# Designing a binder for a cupin domain: lecture notes

The target is a cupin type-2 domain-containing protein from Pseudomonadota.

Target sequence: MPISFLHSKGTEAPIKIPAIGLDLFVRMPPAASSGEFCFIETINAPGAGPPRHRHREAEIFRVIEGRYLYEADGRRFYAEAGDVVSIPGGVEHGFCNVTDKPARQYILMAPALDAAAFFTELAGVMHNGIPDQAALNAFGLKWHVEFLGPPVNSNDQPTA

Starting binder sequence: MRYAYDFESMTIEEALEVVRRLADIFSDLLGIDSDEDIRVLLPFFNNAFGVPKPILERYLRERR

Here is the predicted structure of the unmutated complex.
């Protein structure tokens, strides 16, 4: 099945999750790739990022603007605009924006995730902040995501 | 584990065409155009799609 680009910036409202400083655009939903992958764009507020987590989907990140501190498999490293970060499925990871301005990146995930449904539901779970571990675990069971720790701290340093 | 592709049932040429297609699509969507950045995609293709490593090595050898 050929790939088509079904969504572009400028016409879609982001999914917003203030608790983790996230604005998210679904650029290609699963149907656009016959379930092979999905494509999203994120804008992350200063210091912000998701809780550390693990899932079967593999991810490729392309940093478009700013600088992030990534943590994957116990290693921490910076990535800046133009850098590509590949994180295998099943690896615990997280990241945060380490600048004082919004940062932006593209993310491709495979196999495809229904990101619109996932992040809309996560926004509900997080409407009053990051909830306790029990609530995160319940959401994670449904979506096959393990939440393993707090967000990466923007003041942490790369590992040696 | 279930992948979108069954590489064991493919000829080498069929497998190479899948890799070329995925590499072209991912490079276009991510805005990647350097050999270094393309090399980052290959472990991802192995992990996410089950592309055998010998096929990835052959793709690199032949992409030029």
């Amino acid at each position: 099945m050929p790939i088509s680009f079904l969504h572009s910036k400028g016409t879609e409202a982001p999914i917003k999750i203030p608790a983790i400083g996230l604005d998210l655009f679904v650029r290609m939903p699963p149907a656009a790739s016959s379930g092979e992958f999905c494509f999203i764009e994120t804008i992350n507020a200063p210091g912000a990022g998701p809780p550390r987590h693990r899932h079967r989907e593999a991810e490729i990140f392309r940093v478009i603007e700013g600088r992030y501190l990534y943590e994957a498999d116990g290693r921490r490293f910076y990535a800046e605009a133009g850098d590509v970060v590949s994180i295998p499925g099943g690896v615990e990871h997280g990241f945060c924006n380490v600048t004082d301005k919004p940062a932006r990146q593209y993310i491709l995930m495979a196999p495809a995730l229904d990101a619109a449904a996932f992040f809309t539901e996560l926004a509900g779970v997080m409407h009053n902040g990051i909830p306790d571990q029990a609530a995160l675990n319940a959401f994670g069971l449904k979506w096959h995501v393990e939440f393993l720790g707090p967000p990466v701290n923007s003041n942490d340093q790369p590992t040696a | 584990m279930r992948y979108a592709y069954d590489f064991e049932s493919m000829t080498i040429e069929e497998a190479l065409e899948v890799v070329r297609r995925l590499a072209d699509i991912f490079s276009d969507l991510l805005g990647i155009d350097s050999d270094e950045d393309i090399r980052v995609l290959l472990p991802f293709f192995n992990n996410a799609f089950g592309v055998p490593k010998p096929i990835l090595e052959r793709y690199l050898r032949e992409r030029r």

The structures and binding outcomes below were all computed; no laboratory affinity measurement supports them.

## D37E + A48G

The D37E + A48G variant was predicted to bind more strongly than the starting design, so both mutations were carried forward as the current lead. In the binder's second helix, D37 had packed on target V84; E37 instead formed a salt bridge with target R62. Glutamate is longer than aspartate with the same charge, which may have let it reach that arginine. Position 48, on the same helix, touched the target only lightly before and after. Elsewhere, binder F44 gained packing on L108 and M109. The two mutations came together, so neither can be credited alone.

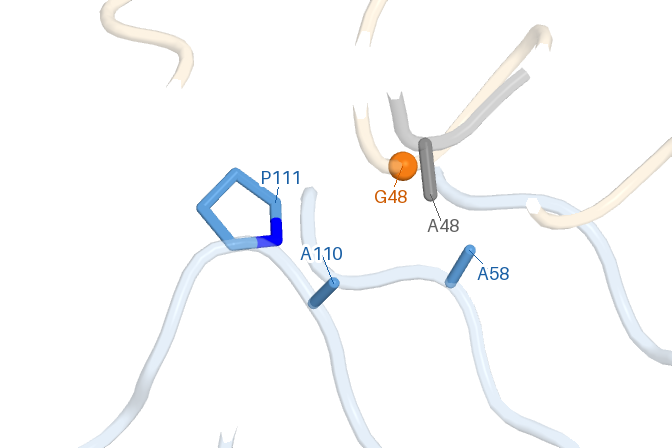
Close-up of A48G, with the old side chain in gray, the new one in orange and target residues A58, A110 and P111 in blue. Throughout, dashed lines are the polar contacts of just the one model drawn; only those that persist from model to model count as bonds in the text.

## L30R + V40I

The predicted interface of L30R + V40I was likely far worse than that of the current lead, which was kept. L30, on the binder's first helix, had packed on target I60 and L108, while its backbone hydrogen-bonded to R62. V40, on helix 2, had packed on V84. The variant gave no reliable placement, so its new contacts are unknown. A plausible reason is charge: R30 would put a positive group among nonpolar residues and near the target's own R62.

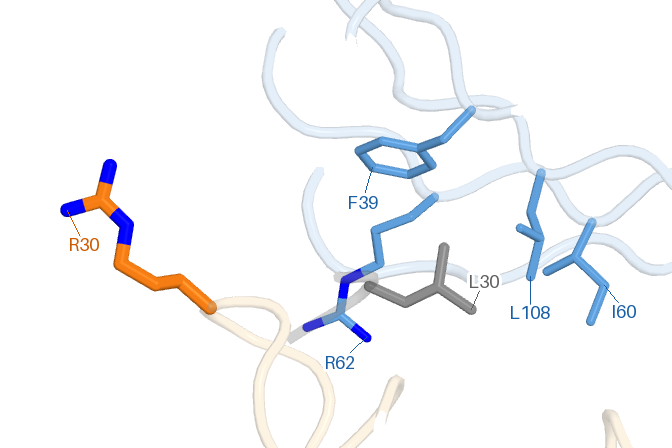
Close-up of L30R, laid onto the earlier design's pose, with target residues F39, I60, R62 and L108.

## Y5W + P43V + F49Q

In the presence of Y5W + P43V + F49Q, predicted binding appeared greatly diminished, and the current lead stayed. Y5, in a binder loop, had packed on target E36 and hydrogen-bonded to it. F49, on helix 2, had packed on E36 and A110, whereas P43 only grazed S86. No trustworthy pose showed what replaced these contacts. Q49 is polar and lacks an aromatic ring, so lost nonpolar packing may have contributed, though three mutations were mixed here.

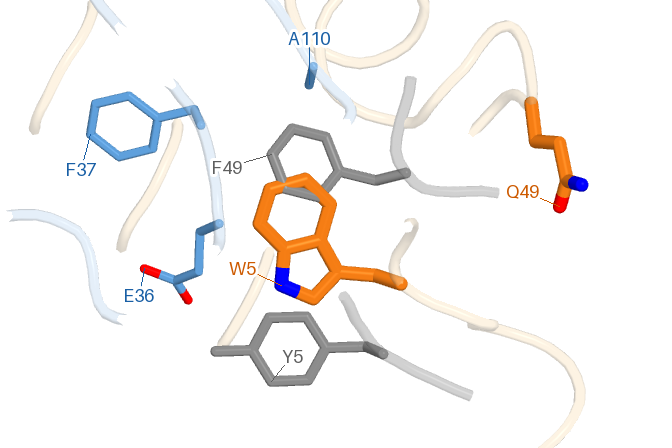
Close-up of Y5W and F49Q, laid onto the earlier design's pose, with target residues E36, F37 and A110.

## F26I + I38V

F26I + I38V likely made the binder looser than the current lead, which remained in place. On helix 1, F26 had packed on target F37 and L108; I26 kept only L108. Position 38 had no steady target contact in either design. Elsewhere, binder L22 gained packing on E36, and F49 gained packing on F37. With contacts both lost and gained, the model does not clearly explain the decline.

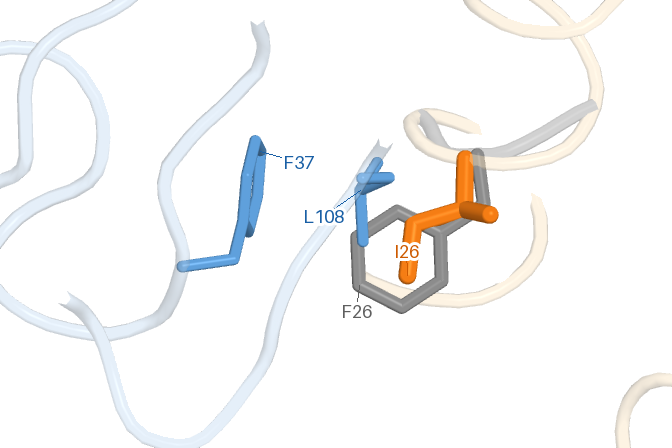
Close-up of F26I, with target residues F37 and L108.

## A4I + I25F + V40L + L41K

The A4I + I25F + V40L + L41K variant was predicted to bind far less strongly, so none of its mutations was kept. In the current lead, A4 packed on target E36, I25 on F37 and V40 on V84, while L41 lightly touched I60. The modelled complex was too uncertain to assign replacement contacts. One likely problem was K41, which would bring a positive charge close to nonpolar I60, but the other three changes could also have mattered.

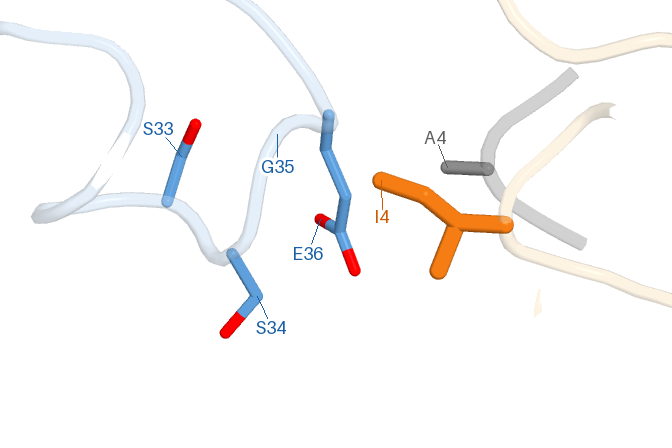
Close-up of A4I, with target residues S33, S34, G35 and E36.

## Y5S + V40I + F44V

The predicted interface of Y5S + V40I + F44V was likely far worse than the current lead's, and the lead was unchanged. Y5 had both packed on and hydrogen-bonded to target E36, and V40 had packed on V84. F44, on helix 2, had the broadest set of contacts: A58, E59, I60, L108, M109 and A110. The variant's own contacts could not be read with confidence. Valine is much smaller than phenylalanine, so V44 may have filled this region poorly; the separate effects remain unknown.

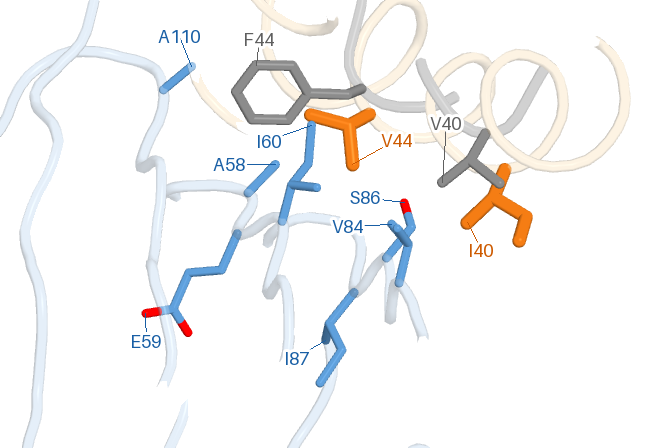
Close-up of V40I and F44V, with target residues including A58, I60, V84 and A110.

## R21Y + L22N + L29K + F44L

In the presence of R21Y + L22N + L29K + F44L, predicted binding appeared greatly diminished, leaving the current lead in place. Three of these positions lie on helix 1. There, R21 had formed a salt bridge with target E36, L22 had packed on F37, and L29 had packed on M28, F37 and F39. On helix 2, F44 had its broad set of contacts. No dependable pose was available for the variant. Placing polar N22 and charged K29 at nonpolar contacts probably hurt, but the combination hides each share.

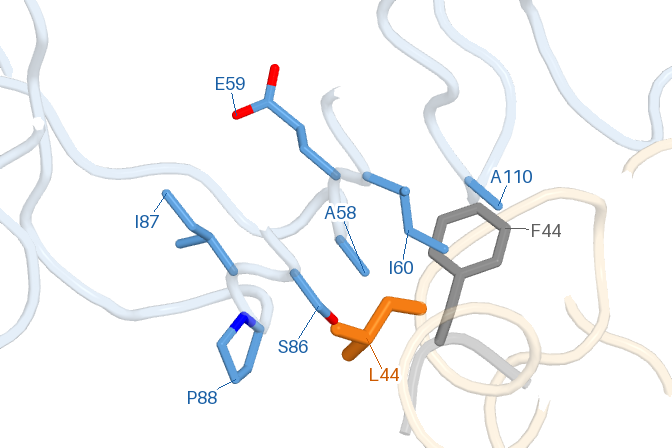
Close-up of F44L, laid onto the earlier design's pose, with target residues including A58, I60, P88 and A110.

## R21V + L30Q

R21V + L30Q likely made the binder much looser than the current lead, which was retained. R21 had paired its positive charge with target E36. L30 had packed on I60 and L108, with a backbone hydrogen bond to R62. What the new side chains touched could not be determined. V21 cannot form a salt bridge, and that loss may have contributed alongside the polar change at position 30.

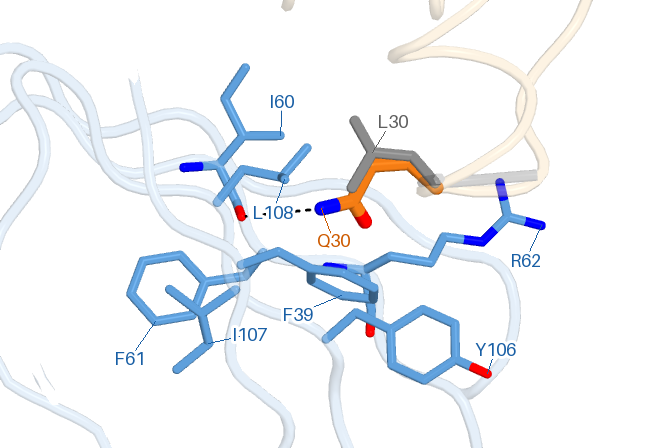
Close-up of L30Q, with target residues including F39, I60, R62 and L108.

## A4L + E8D + D35E

The A4L + E8D + D35E variant was predicted to bind about as strongly as the current lead, so the lead was not replaced. L4 still packed on target E36, as A4 had. Positions 8 and 35 had no steady target contact before or after, and both mutations preserved negative charge. The backbone of binder R2 gained a hydrogen bond to R56, with no clear predicted benefit. Changes this conservative in character may simply matter little.

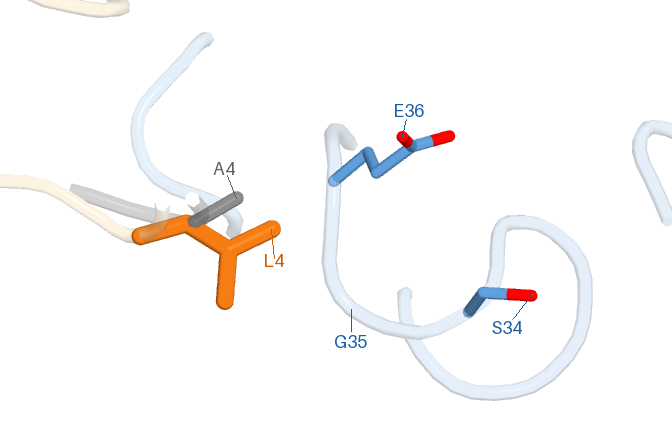
Close-up of A4L, with target residues S34, G35 and E36.

## R21D + F44L

The predicted interface of R21D + F44L was likely far worse than that of the current lead, which stayed as it was. R21's salt bridge with target E36 and F44's packing across A58, E59, I60, L108, M109 and A110 were both at stake. The resulting pose was not reliable. D21 would set a negative charge near the negative E36, a likely source of repulsion, although F44L may also have contributed.

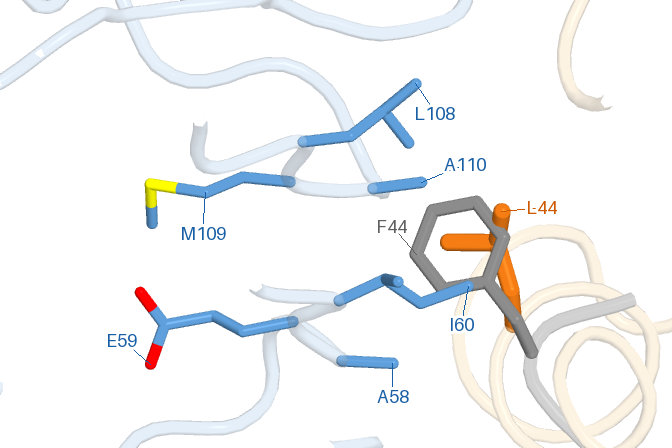
Close-up of F44L, with target residues A58, E59, I60, L108, M109 and A110.

## F26D + L29E

In the presence of F26D + L29E, predicted binding appeared greatly diminished, and neither mutation was carried forward. Both residues lie on helix 1: F26 had packed on target F37 and L108, and L29 on M28, F37 and F39. Their later contacts could not be established. Two negative charges placed against nonpolar target residues offer a reasonable explanation.

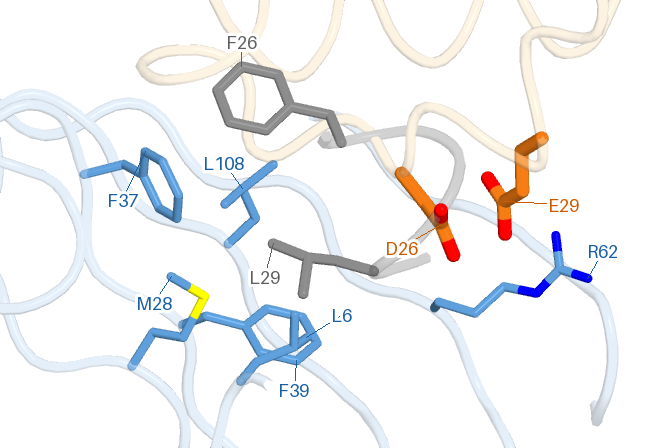
Close-up of F26D and L29E, laid onto the earlier design's pose, with target residues including M28, F37, F39 and L108.

## L22K + L29V + P43L + F44Y

L22K + L29V + P43L + F44Y likely made the binder much looser than the current lead, which was kept. L22 had packed on target F37, L29 on M28, F37 and F39, and F44 on its broad, mostly nonpolar patch; P43 had only grazed S86. No confident contacts were available afterwards. Y44 keeps the aromatic ring but adds a polar hydroxyl, which may suit that patch poorly. K22 and the smaller V29 are equally possible contributors.

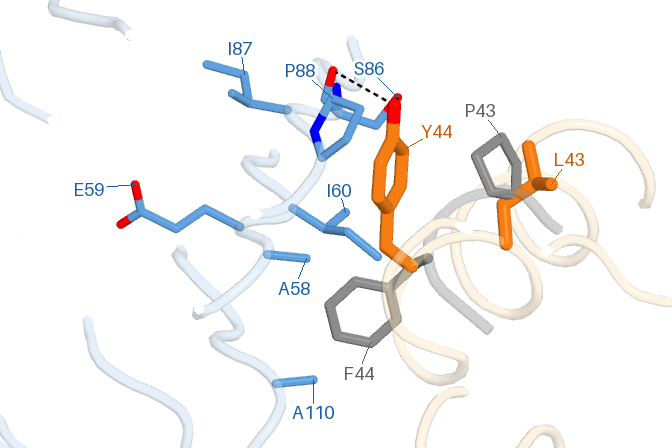
Close-up of P43L and F44Y, with target residues including A58, I60, S86 and A110.

## F26I + P43N + N47S + G48A

The F26I + P43N + N47S + G48A variant was predicted to bind more strongly, and all four mutations entered the new current lead. I26 retained packing on target F37 and L108. N43 still grazed S86, and S47 kept both its packing on P88 and its hydrogen bond to the backbone of G89, though it lost A58. A48 now packed on A110. Binder L41 gained I60, but A4 lost E36, and L30 lost its L108 packing and its backbone hydrogen bond to R62. These mixed changes do not explain the predicted gain.

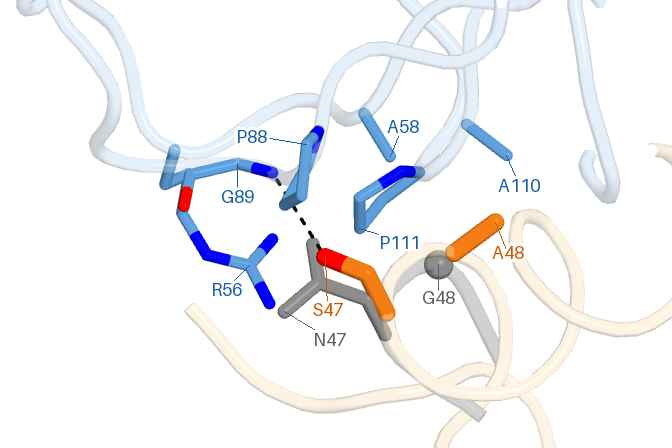
Close-up of N47S and G48A, with target residues including A58, P88, G89 and A110.

## M1F + Y3F + I26L + F49L

The predicted interface of M1F + Y3F + I26L + F49L was likely far worse than the current lead's, so the lead stood. I26 had packed on target F37 and L108, and F49 on A110. Y3 only lightly touched R56, and M1 had no steady contact. The new arrangement was too uncertain to interpret. Replacing F49 with leucine removed an aromatic ring, which may have weakened packing, but the effect was not isolated.

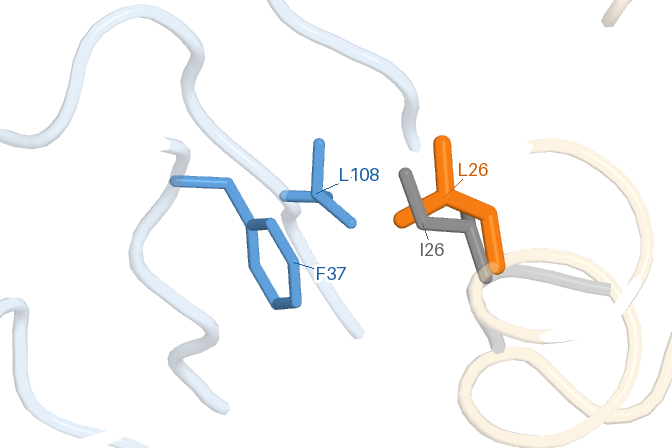
Close-up of I26L, with target residues F37 and L108.

## L42M + F45L + A48G

In the presence of L42M + F45L + A48G, predicted binding appeared enhanced, and all three mutations joined the current lead. Positions 42 and 45 had no steady target contact before or after. G48 returned to light touches on target A58, A110 and P111. Meanwhile, binder F44 gained M109 and A110, and E37 gained V84, while I26 lost F37. The opposite change at position 48 had also come with a predicted gain, so glycine there cannot be singled out as the cause.

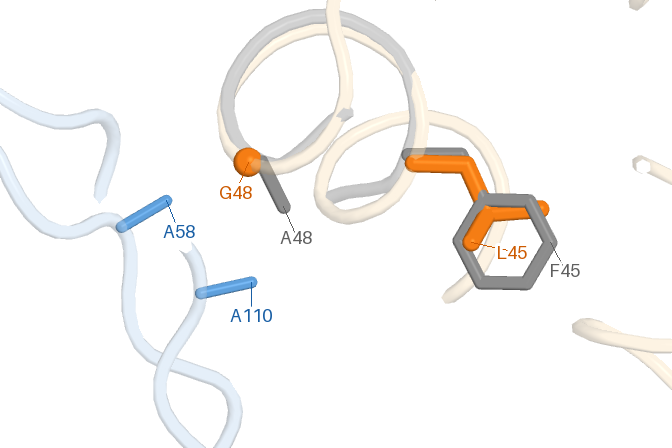
Close-up of F45L and A48G, with target residues A58 and A110.

## L22I + S47E + F49Y

L22I + S47E + F49Y likely made the binder looser than the current lead, which was retained. I22 grazed target E36 much as L22 had. E47 still packed on P88 but lost S47's hydrogen bond to the backbone of G89. Y49 gained a hydrogen bond to E36 but lost packing on F37, and F44 no longer packed on M109. The lost hydrogen bond at position 47 may have outweighed the one gained at 49.

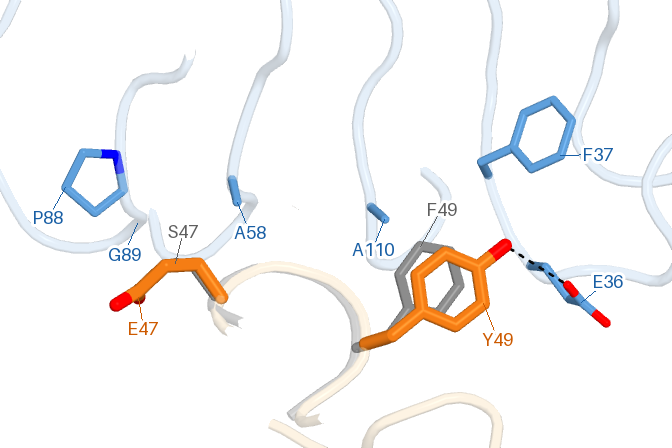
Close-up of S47E and F49Y, with target residues including E36, F37, P88 and G89.

## The final design

The overall best was the lead produced by L42M + F45L + A48G. It was predicted to bind far more strongly than the starting design, with a confidently modelled interface.

Final binder sequence: MRYAYDFESMTIEEALEVVRRLADIISDLLGIDSDEEIRVLMNFLNSGFGVPKPILERYLRERR

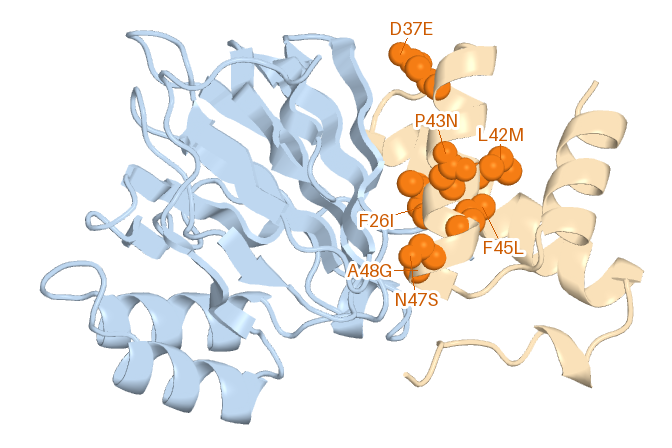
The whole final complex, with the target in pale blue, the binder in pale orange and side chains that differ from the start as orange spheres.

## What this target wants from a binder

The predictions favor nonpolar helical side chains with a few well-placed polar contacts. On helix 1, L29 and L30 met target residues including M28, F37, F39 and I60. Charged replacements at either position appeared only in much weaker predicted variants, as did L30Q and L29V. Position 26 accepted isoleucine in one improved combination but not in another, so its neighbors seem to matter.

On helix 2, F44 was the broadest anchor, packing on A58, E59, I60, L108, M109 and A110. Valine, leucine and tyrosine there all accompanied large predicted losses, which favors keeping phenylalanine. V40, which packs on V84, and F49 also seem worth keeping, though no replacement at either was tested alone. Position 48 tolerated both glycine and alanine.

For polar contacts, the predictions favor a positive R21 opposite E36, a negative E37 near R62, and a small polar residue at 47 that can hydrogen-bond to the backbone of G89. Y5 adds packing and a hydrogen bond at E36. The main things to avoid are charges against the nonpolar patch and a negative charge facing E36. Because every variant combined mutations, these remain working rules, best checked one mutation at a time.